Researcher: The target is a plasmid stabilisation system protein from Trichococcus, and the starting design is a 63-residue minibinder.

Target sequence: MDKLQYVMDLMHRDFGCSKNSADYATESILLFRNELDRNLLPDFFDEINLEKEVLVHYYAVDEYIVYIITDATNSEWKLLGVLKDNKLTFHKAFV

Starting binder sequence: GPKPYTPLDYVKARIAFKRLLKEYLRKVREGDDDGLEEILEELERIRERIEEMYRQIMEQRRQ

This is the structural model for those sequences.
Amino acid sequence: MDKLQYVMDLMHRDFGCSKNSADYATESILLFRNELDRNLLPDFFDEINLEKEVLVHYYAVDEYIVYIITDATNSEWKLLGVLKDNKLTFHKAFV
Amino acid sequence: GPKPYTPLDYVKARIAFKRLLKEYLRKVREGDDDGLEEILEELERIRERIEEMYRQIMEQRRQ
């Protein structure tokens, strides 16, 4: 499944964001699990079975930053979060 | 003391660079010369910050 398309559909449906792919800025970074900022994660994060390293995909549009955390090989989606003003405003676990 | 840079800070800076570069290229394409030098100066400042953030993250990982 295409992550950008998933994010665009979510942002349109749940946040009223009608921007197209050209309006998104994207980045990804491989992080150690302990480099994740616990303040930007849902409370149940410790229950998600993550390996030592994770790949974090970021999608920026308007005032929002959406992240998707996957395993290091980008094969399994684990968690999506939507940030506004450095605060988590929406999350979805995939497992 | 001041807080160290986080990986999210680094990602935000990379995103800011891409957005400003896109604006620069749009102005060039449209023939809008207003503010181009200022945008180039800001792009260089962001690039320097990105490099510093990367170095700090890599140094933290070594320790």

How does the binder sit?

Modeller: The structures and rankings here are all predictions, with no experiment behind them. The binder's first helix lies across the target's strands. Binder P7, L8, Y10, V11 and I15 cover a largely hydrophobic surface that includes target A25, I29, L31, Y58 and A60, while binder K12, R14, K18, R19 and K22 add polar contacts. From the second helix, R61 reaches target L30, F32 and E35.

Researcher: Each round changes the best design so far, which we call the template. What does P2S do?

Modeller: Binder P2 sits in the opening loop, with no lasting target contact. The ranking is about the same, so the template stays. Serine makes no steady contact either.

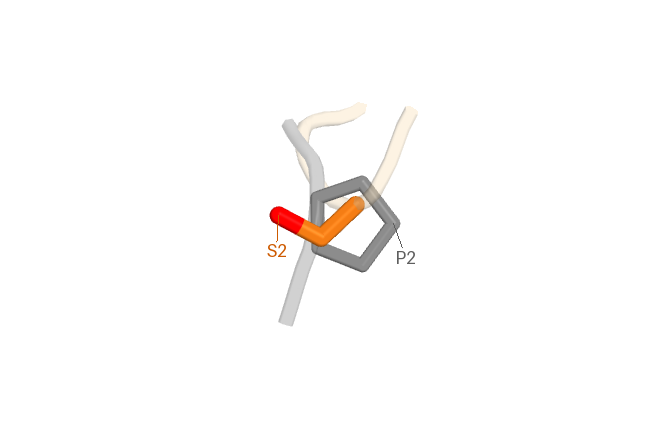
P2S, with no target residue near enough to draw; close-ups show the old side chain in gray, the new one in orange and target residues in blue. Each close-up shows one of several predicted models, with close polar atoms joined by dashes; only those that persist from model to model count as bonds in the text.

Researcher: What about I15L together with R47E?

Modeller: I15, in the first helix, rests against target A25 and A60, while R47, in the second, is off the interface. The pair ranks better and becomes the template. L15 keeps those contacts and adds target T26 and E27, and binder V11 shifts from target E27 to I29. E47 stays out of contact. Leucine branches farther from the backbone than isoleucine and may fit the strand more closely, though this round alone cannot separate the substitutions.

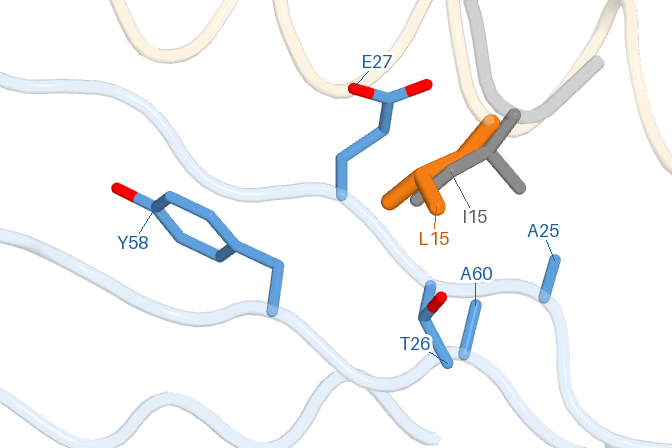
I15L beside target A25, T26, E27, Y58 and A60.

Researcher: And D34E?

Modeller: D34 lies in the loop between the binder's helices and does not engage the target. The design ranks about level, and the substitution is left out. Glutamate offers the same charge on a longer side chain and still finds no partner.

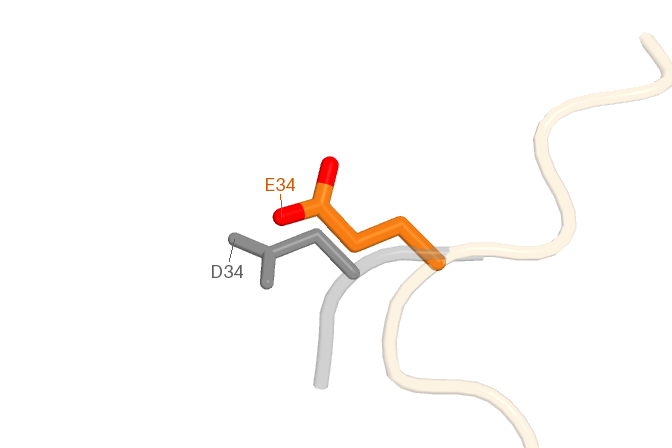
D34E, with no target residue close enough to show.

Researcher: How do K12Y and R61Y fare together?

Modeller: Binder K12 leans on target I65 and hydrogen-bonds to N86. Binder R61 hydrogen-bonds to the backbone of target L30, lies against F32 and forms a salt bridge with E35. This variant ranks far worse and is dropped. Y12 retains I65 but loses the hydrogen bond, and Y61 only grazes E35. Both sites give up polar contacts, so either could be responsible.

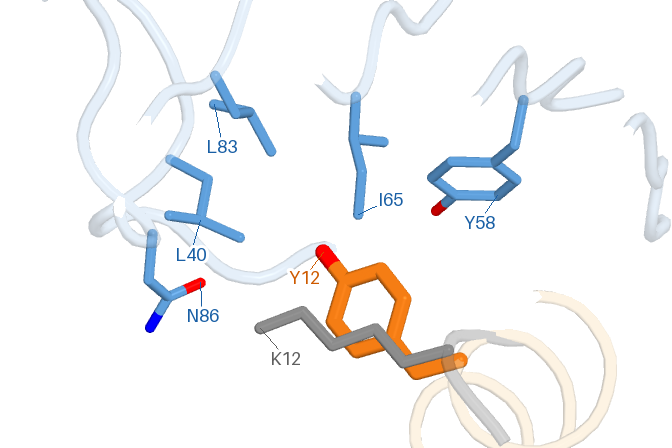
K12Y with target L40, Y58, I65, L83 and N86.

Researcher: What happens with R61Y alone?

Modeller: It replaces the same arginine at target L30, F32 and E35, leaving binder K12 in place. Again the result is far worse, and the template holds. With only a faint touch on E35 left, this substitution is enough for a large drop. Tyrosine probably cannot stand in for a flexible, charged side chain that meets both a backbone carbonyl and a carboxylate. The separate effect of K12Y remains unknown.

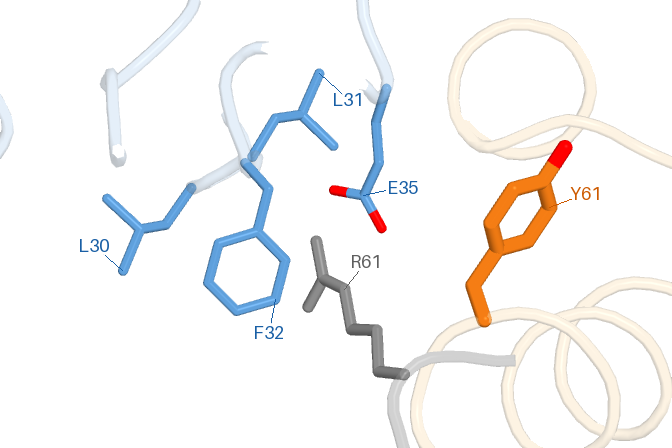
R61Y near target L30, L31, F32 and E35.

Researcher: What does M53A do?

Modeller: M53 is in the binder's second helix and has no stable contact with the target. Alanine ranks better and is carried forward. It makes no steady contact either, so the interface contacts do not explain the gain.

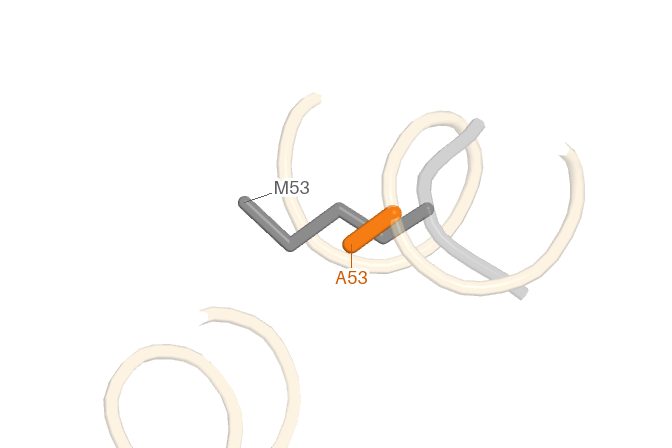
M53A, with no target residue in drawing range.

Researcher: And R19E, back on the first helix?

Modeller: In the template, R19 lies against target A25 and hydrogen-bonds to the backbone of D62. The charge reversal ranks worse, so arginine stays. E19 still meets A25, but the hydrogen bond is gone. A likely reason is that glutamate cannot donate to a backbone carbonyl, and its negative charge may also be unwelcome near target D62.

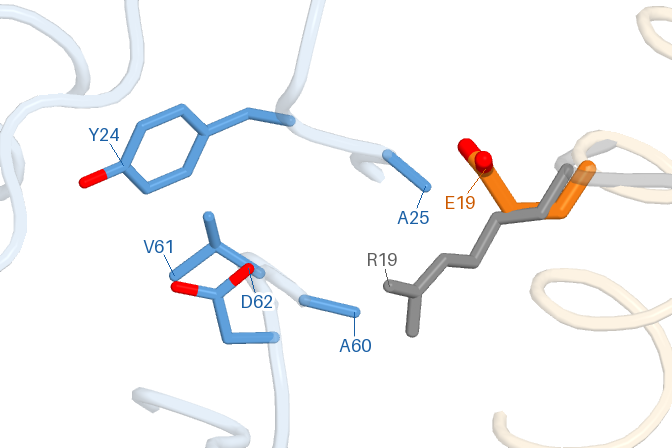
R19E among target Y24, A25, A60, V61 and D62.

Researcher: What comes of L15I, which restores the starting residue?

Modeller: Binder L15 touches target A25, T26, E27 and A60. Going back ranks worse, and leucine is retained. Isoleucine loses T26, while binder R19 moves its hydrogen bond from the backbone of target D62 to that of A60. As these side chains are the same size, shape seems to be what matters. This also supports a role for leucine in the earlier paired gain.

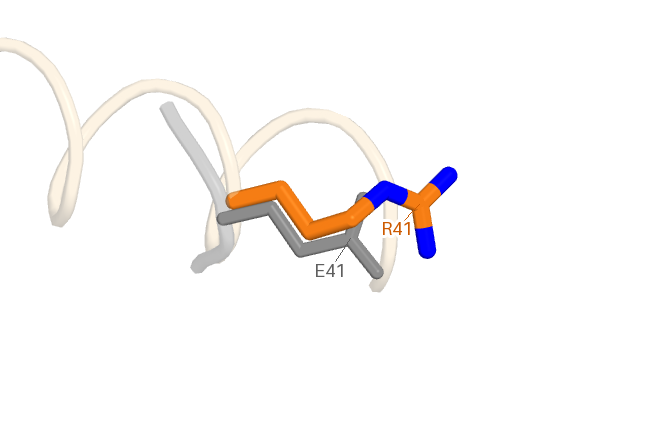
L15I against target A25, T26, E27, Y58 and A60.

Researcher: How about E41R?

Modeller: E41 is on the binder's second helix, clear of the interface. The ranking hardly moves, and the template is unchanged. Arginine picks up no lasting target contact, which may be why the reversed charge matters so little.

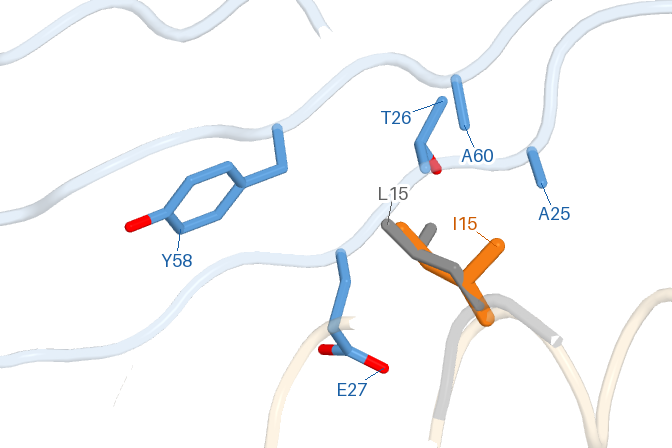
E41R, with no target residue nearby to draw.

Researcher: What about P7L?

Modeller: P7, near the start of the binder's first helix, sits against target L31. Leucine ranks far worse and is discarded. It still touches L31, but its neighbours rearrange. Binder L8 leaves target Y58 for L40 and L83, binder V11 loses target I29, and binder R19 loses its bond to target D62. Proline's compact, rigid ring may help seat the whole helix.

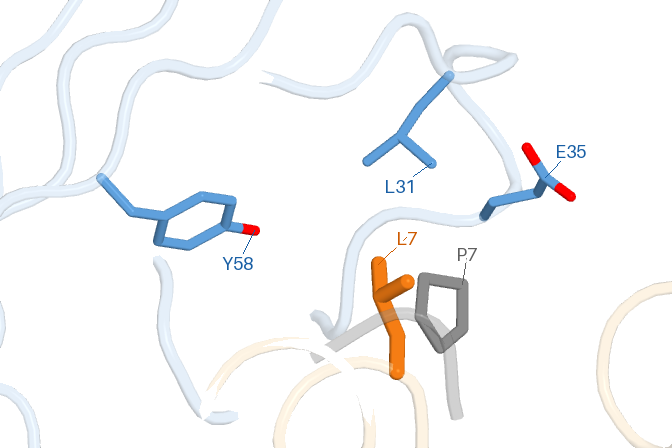
P7L with target L31, E35 and Y58.

Researcher: How does K22R with R61V turn out?

Modeller: Binder K22 hydrogen-bonds to the backbone of target A22, and binder R61 engages target L30, F32 and E35. The combination ranks far worse, so neither is kept. R22 bonds to the backbones of target A22 and Y24, while V61 only rests against E35. Binder R62 takes over the backbone bond to L30, the F32 contact and the E35 salt bridge. That handover may require a less favorable fit. Losing R61 is the likelier cause given R61Y, but neither substitution here is isolated.

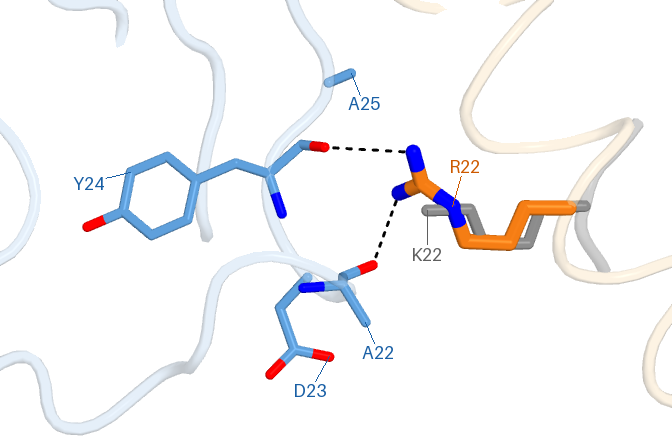
K22R beside target A22, D23, Y24 and A25.

Researcher: And E47R, another return to a starting residue?

Modeller: Binder E47 has no regular partner on the target. The reversal ranks about the same, so the template keeps glutamate. Arginine has no partner either, which suggests that I15L supplies the benefit in the round that pairs it with R47E.

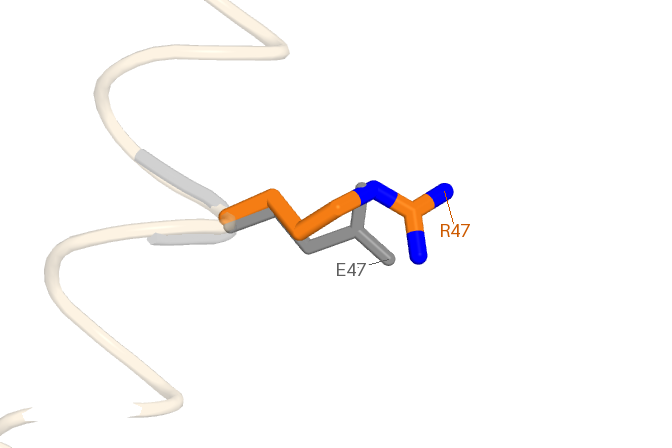
E47R, with no target residue close enough to appear.

Researcher: What do L8H and Y10V do together?

Modeller: In the first helix, L8 contacts target Y58 and Y10 contacts target I29. The design ranks far worse and is set aside. H8 meets target L40 instead of Y58, and V10 has no steady contact. Binder K12 also loses target I65, while binder P7 gains target E35. A polar histidine may suit this hydrophobic patch poorly, and valine may be too short to reach I29, but their effects cannot be told apart.

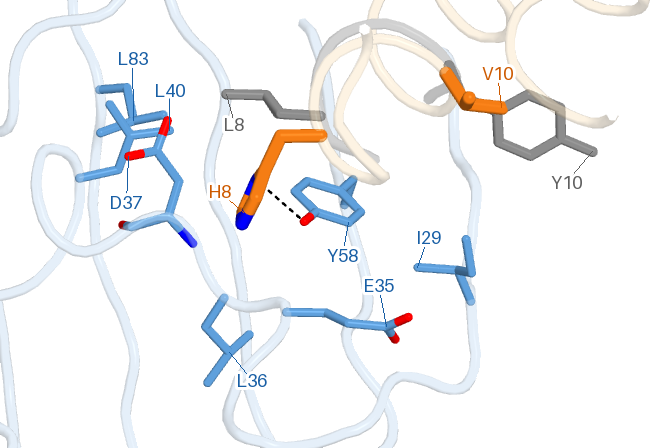
L8H and Y10V with target residues including I29, E35, L40, Y58 and L83.

Researcher: What does E47Y change?

Modeller: It replaces the same second-helix glutamate, which lies outside the interface. There is no real change in rank, and it is not adopted. Tyrosine also stays out of steady contact, so this position appears to tolerate acidic, basic and aromatic side chains.

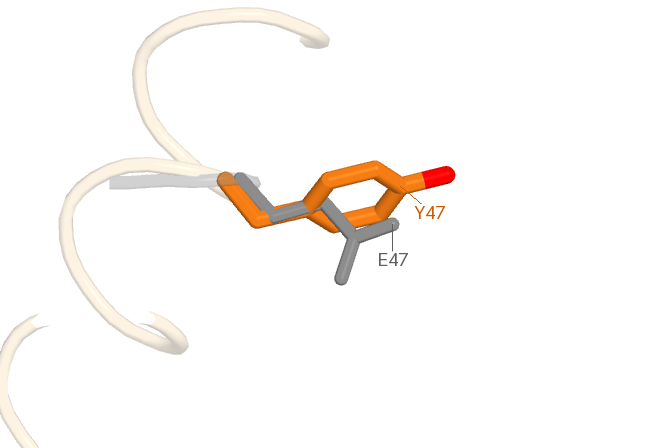
E47Y, with no target residue within drawing distance.

Researcher: And L8F?

Modeller: The template's L8 rests on target Y58. Phenylalanine ranks better and joins the template. F8 keeps Y58 and also reaches target L40, I65 and L83, although binder K12 loses its hydrogen bond to target N86. The larger nonpolar ring probably fills this hydrophobic patch well enough to outweigh that loss.

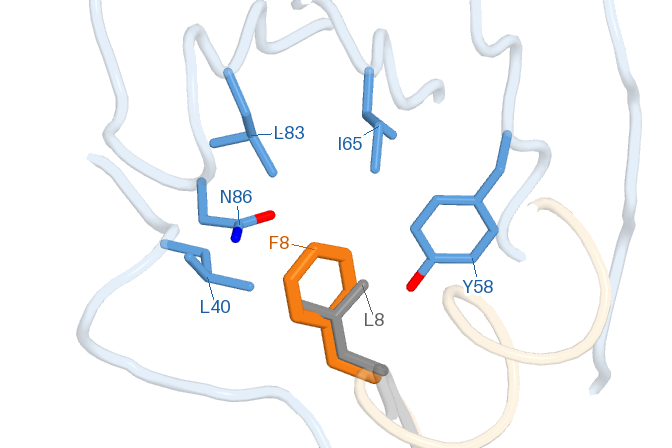
L8F among target L40, Y58, I65, L83 and N86.

Researcher: How does I57L do?

Modeller: I57, on the binder's second helix, just brushes target E35. The variant ranks roughly level with the template, which stays as it is. L57 lightly touches target I29 and E35, and binder R19 loses a contact with target V61. These changes seem too marginal to matter.

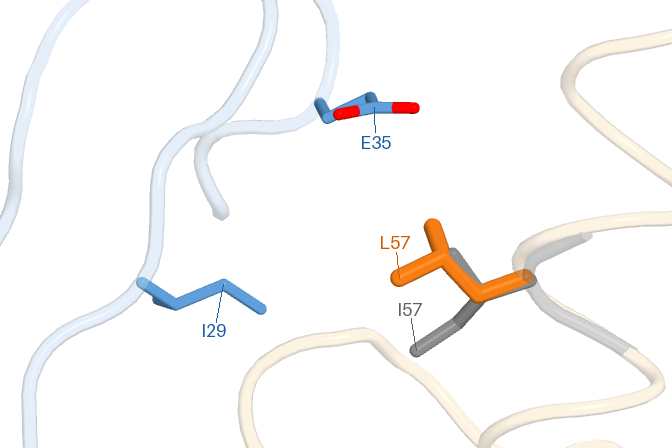
I57L near target I29 and E35.

Researcher: What about R14V?

Modeller: R14, on the first helix, lies along target E27 and forms a salt bridge with it. Valine ranks about the same and is not carried forward. It keeps the contact with E27 but cannot make the bridge. Binder K18 also pairs with E27, which may make the charge at position 14 dispensable.

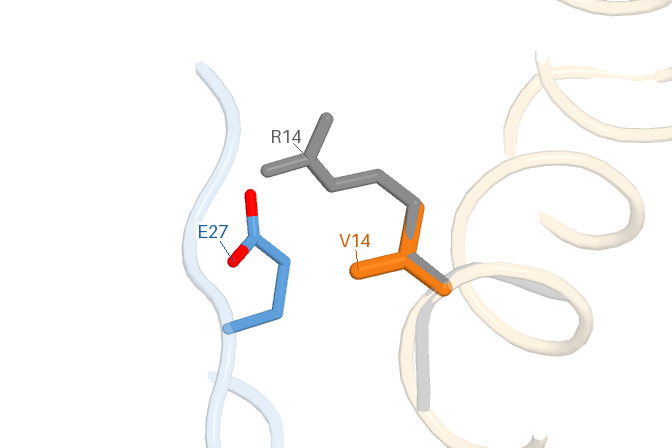
R14V beside target E27.

Researcher: Which design is best overall?

Modeller: The template carrying L8F, I15L, R47E and M53A. It ranks far better than the start, and its interface is predicted with confidence.

Final binder sequence: GPKPYTPFDYVKARLAFKRLLKEYLRKVREGDDDGLEEILEELERIEERIEEAYRQIMEQRRQ

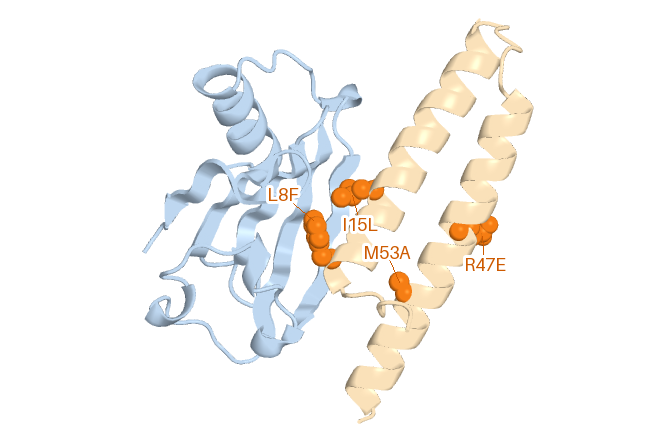
The whole final complex, with the target in pale blue, the binder in pale orange and side chains that differ from the start as orange spheres.

Researcher: What does this target want from a binder?

Modeller: The predictions favor a helix with closely fitting nonpolar side chains along the target's strands. That means phenylalanine at binder position 8 for target L40, Y58, I65 and L83, leucine over isoleucine at 15 for target A25 to E27 and A60, and proline at 7 against target L31. Binder Y10 and V11 cover target I29, though neither is varied alone.

They also favor arginine at binder positions 19 and 61, where it can hydrogen-bond to the target's backbone and, at 61, pair with target E35. Binder K18 and K22 add backbone bonds of untested individual worth, while the R14 salt bridge appears optional. Off the interface, alanine at 53 is preferred for reasons the contacts do not show, and positions 2, 34, 41 and 47 tolerate the substitutions tried.

For predicted binding, avoid replacing R61, putting leucine at 7 or glutamate at 19, or combining histidine at 8 with valine at 10.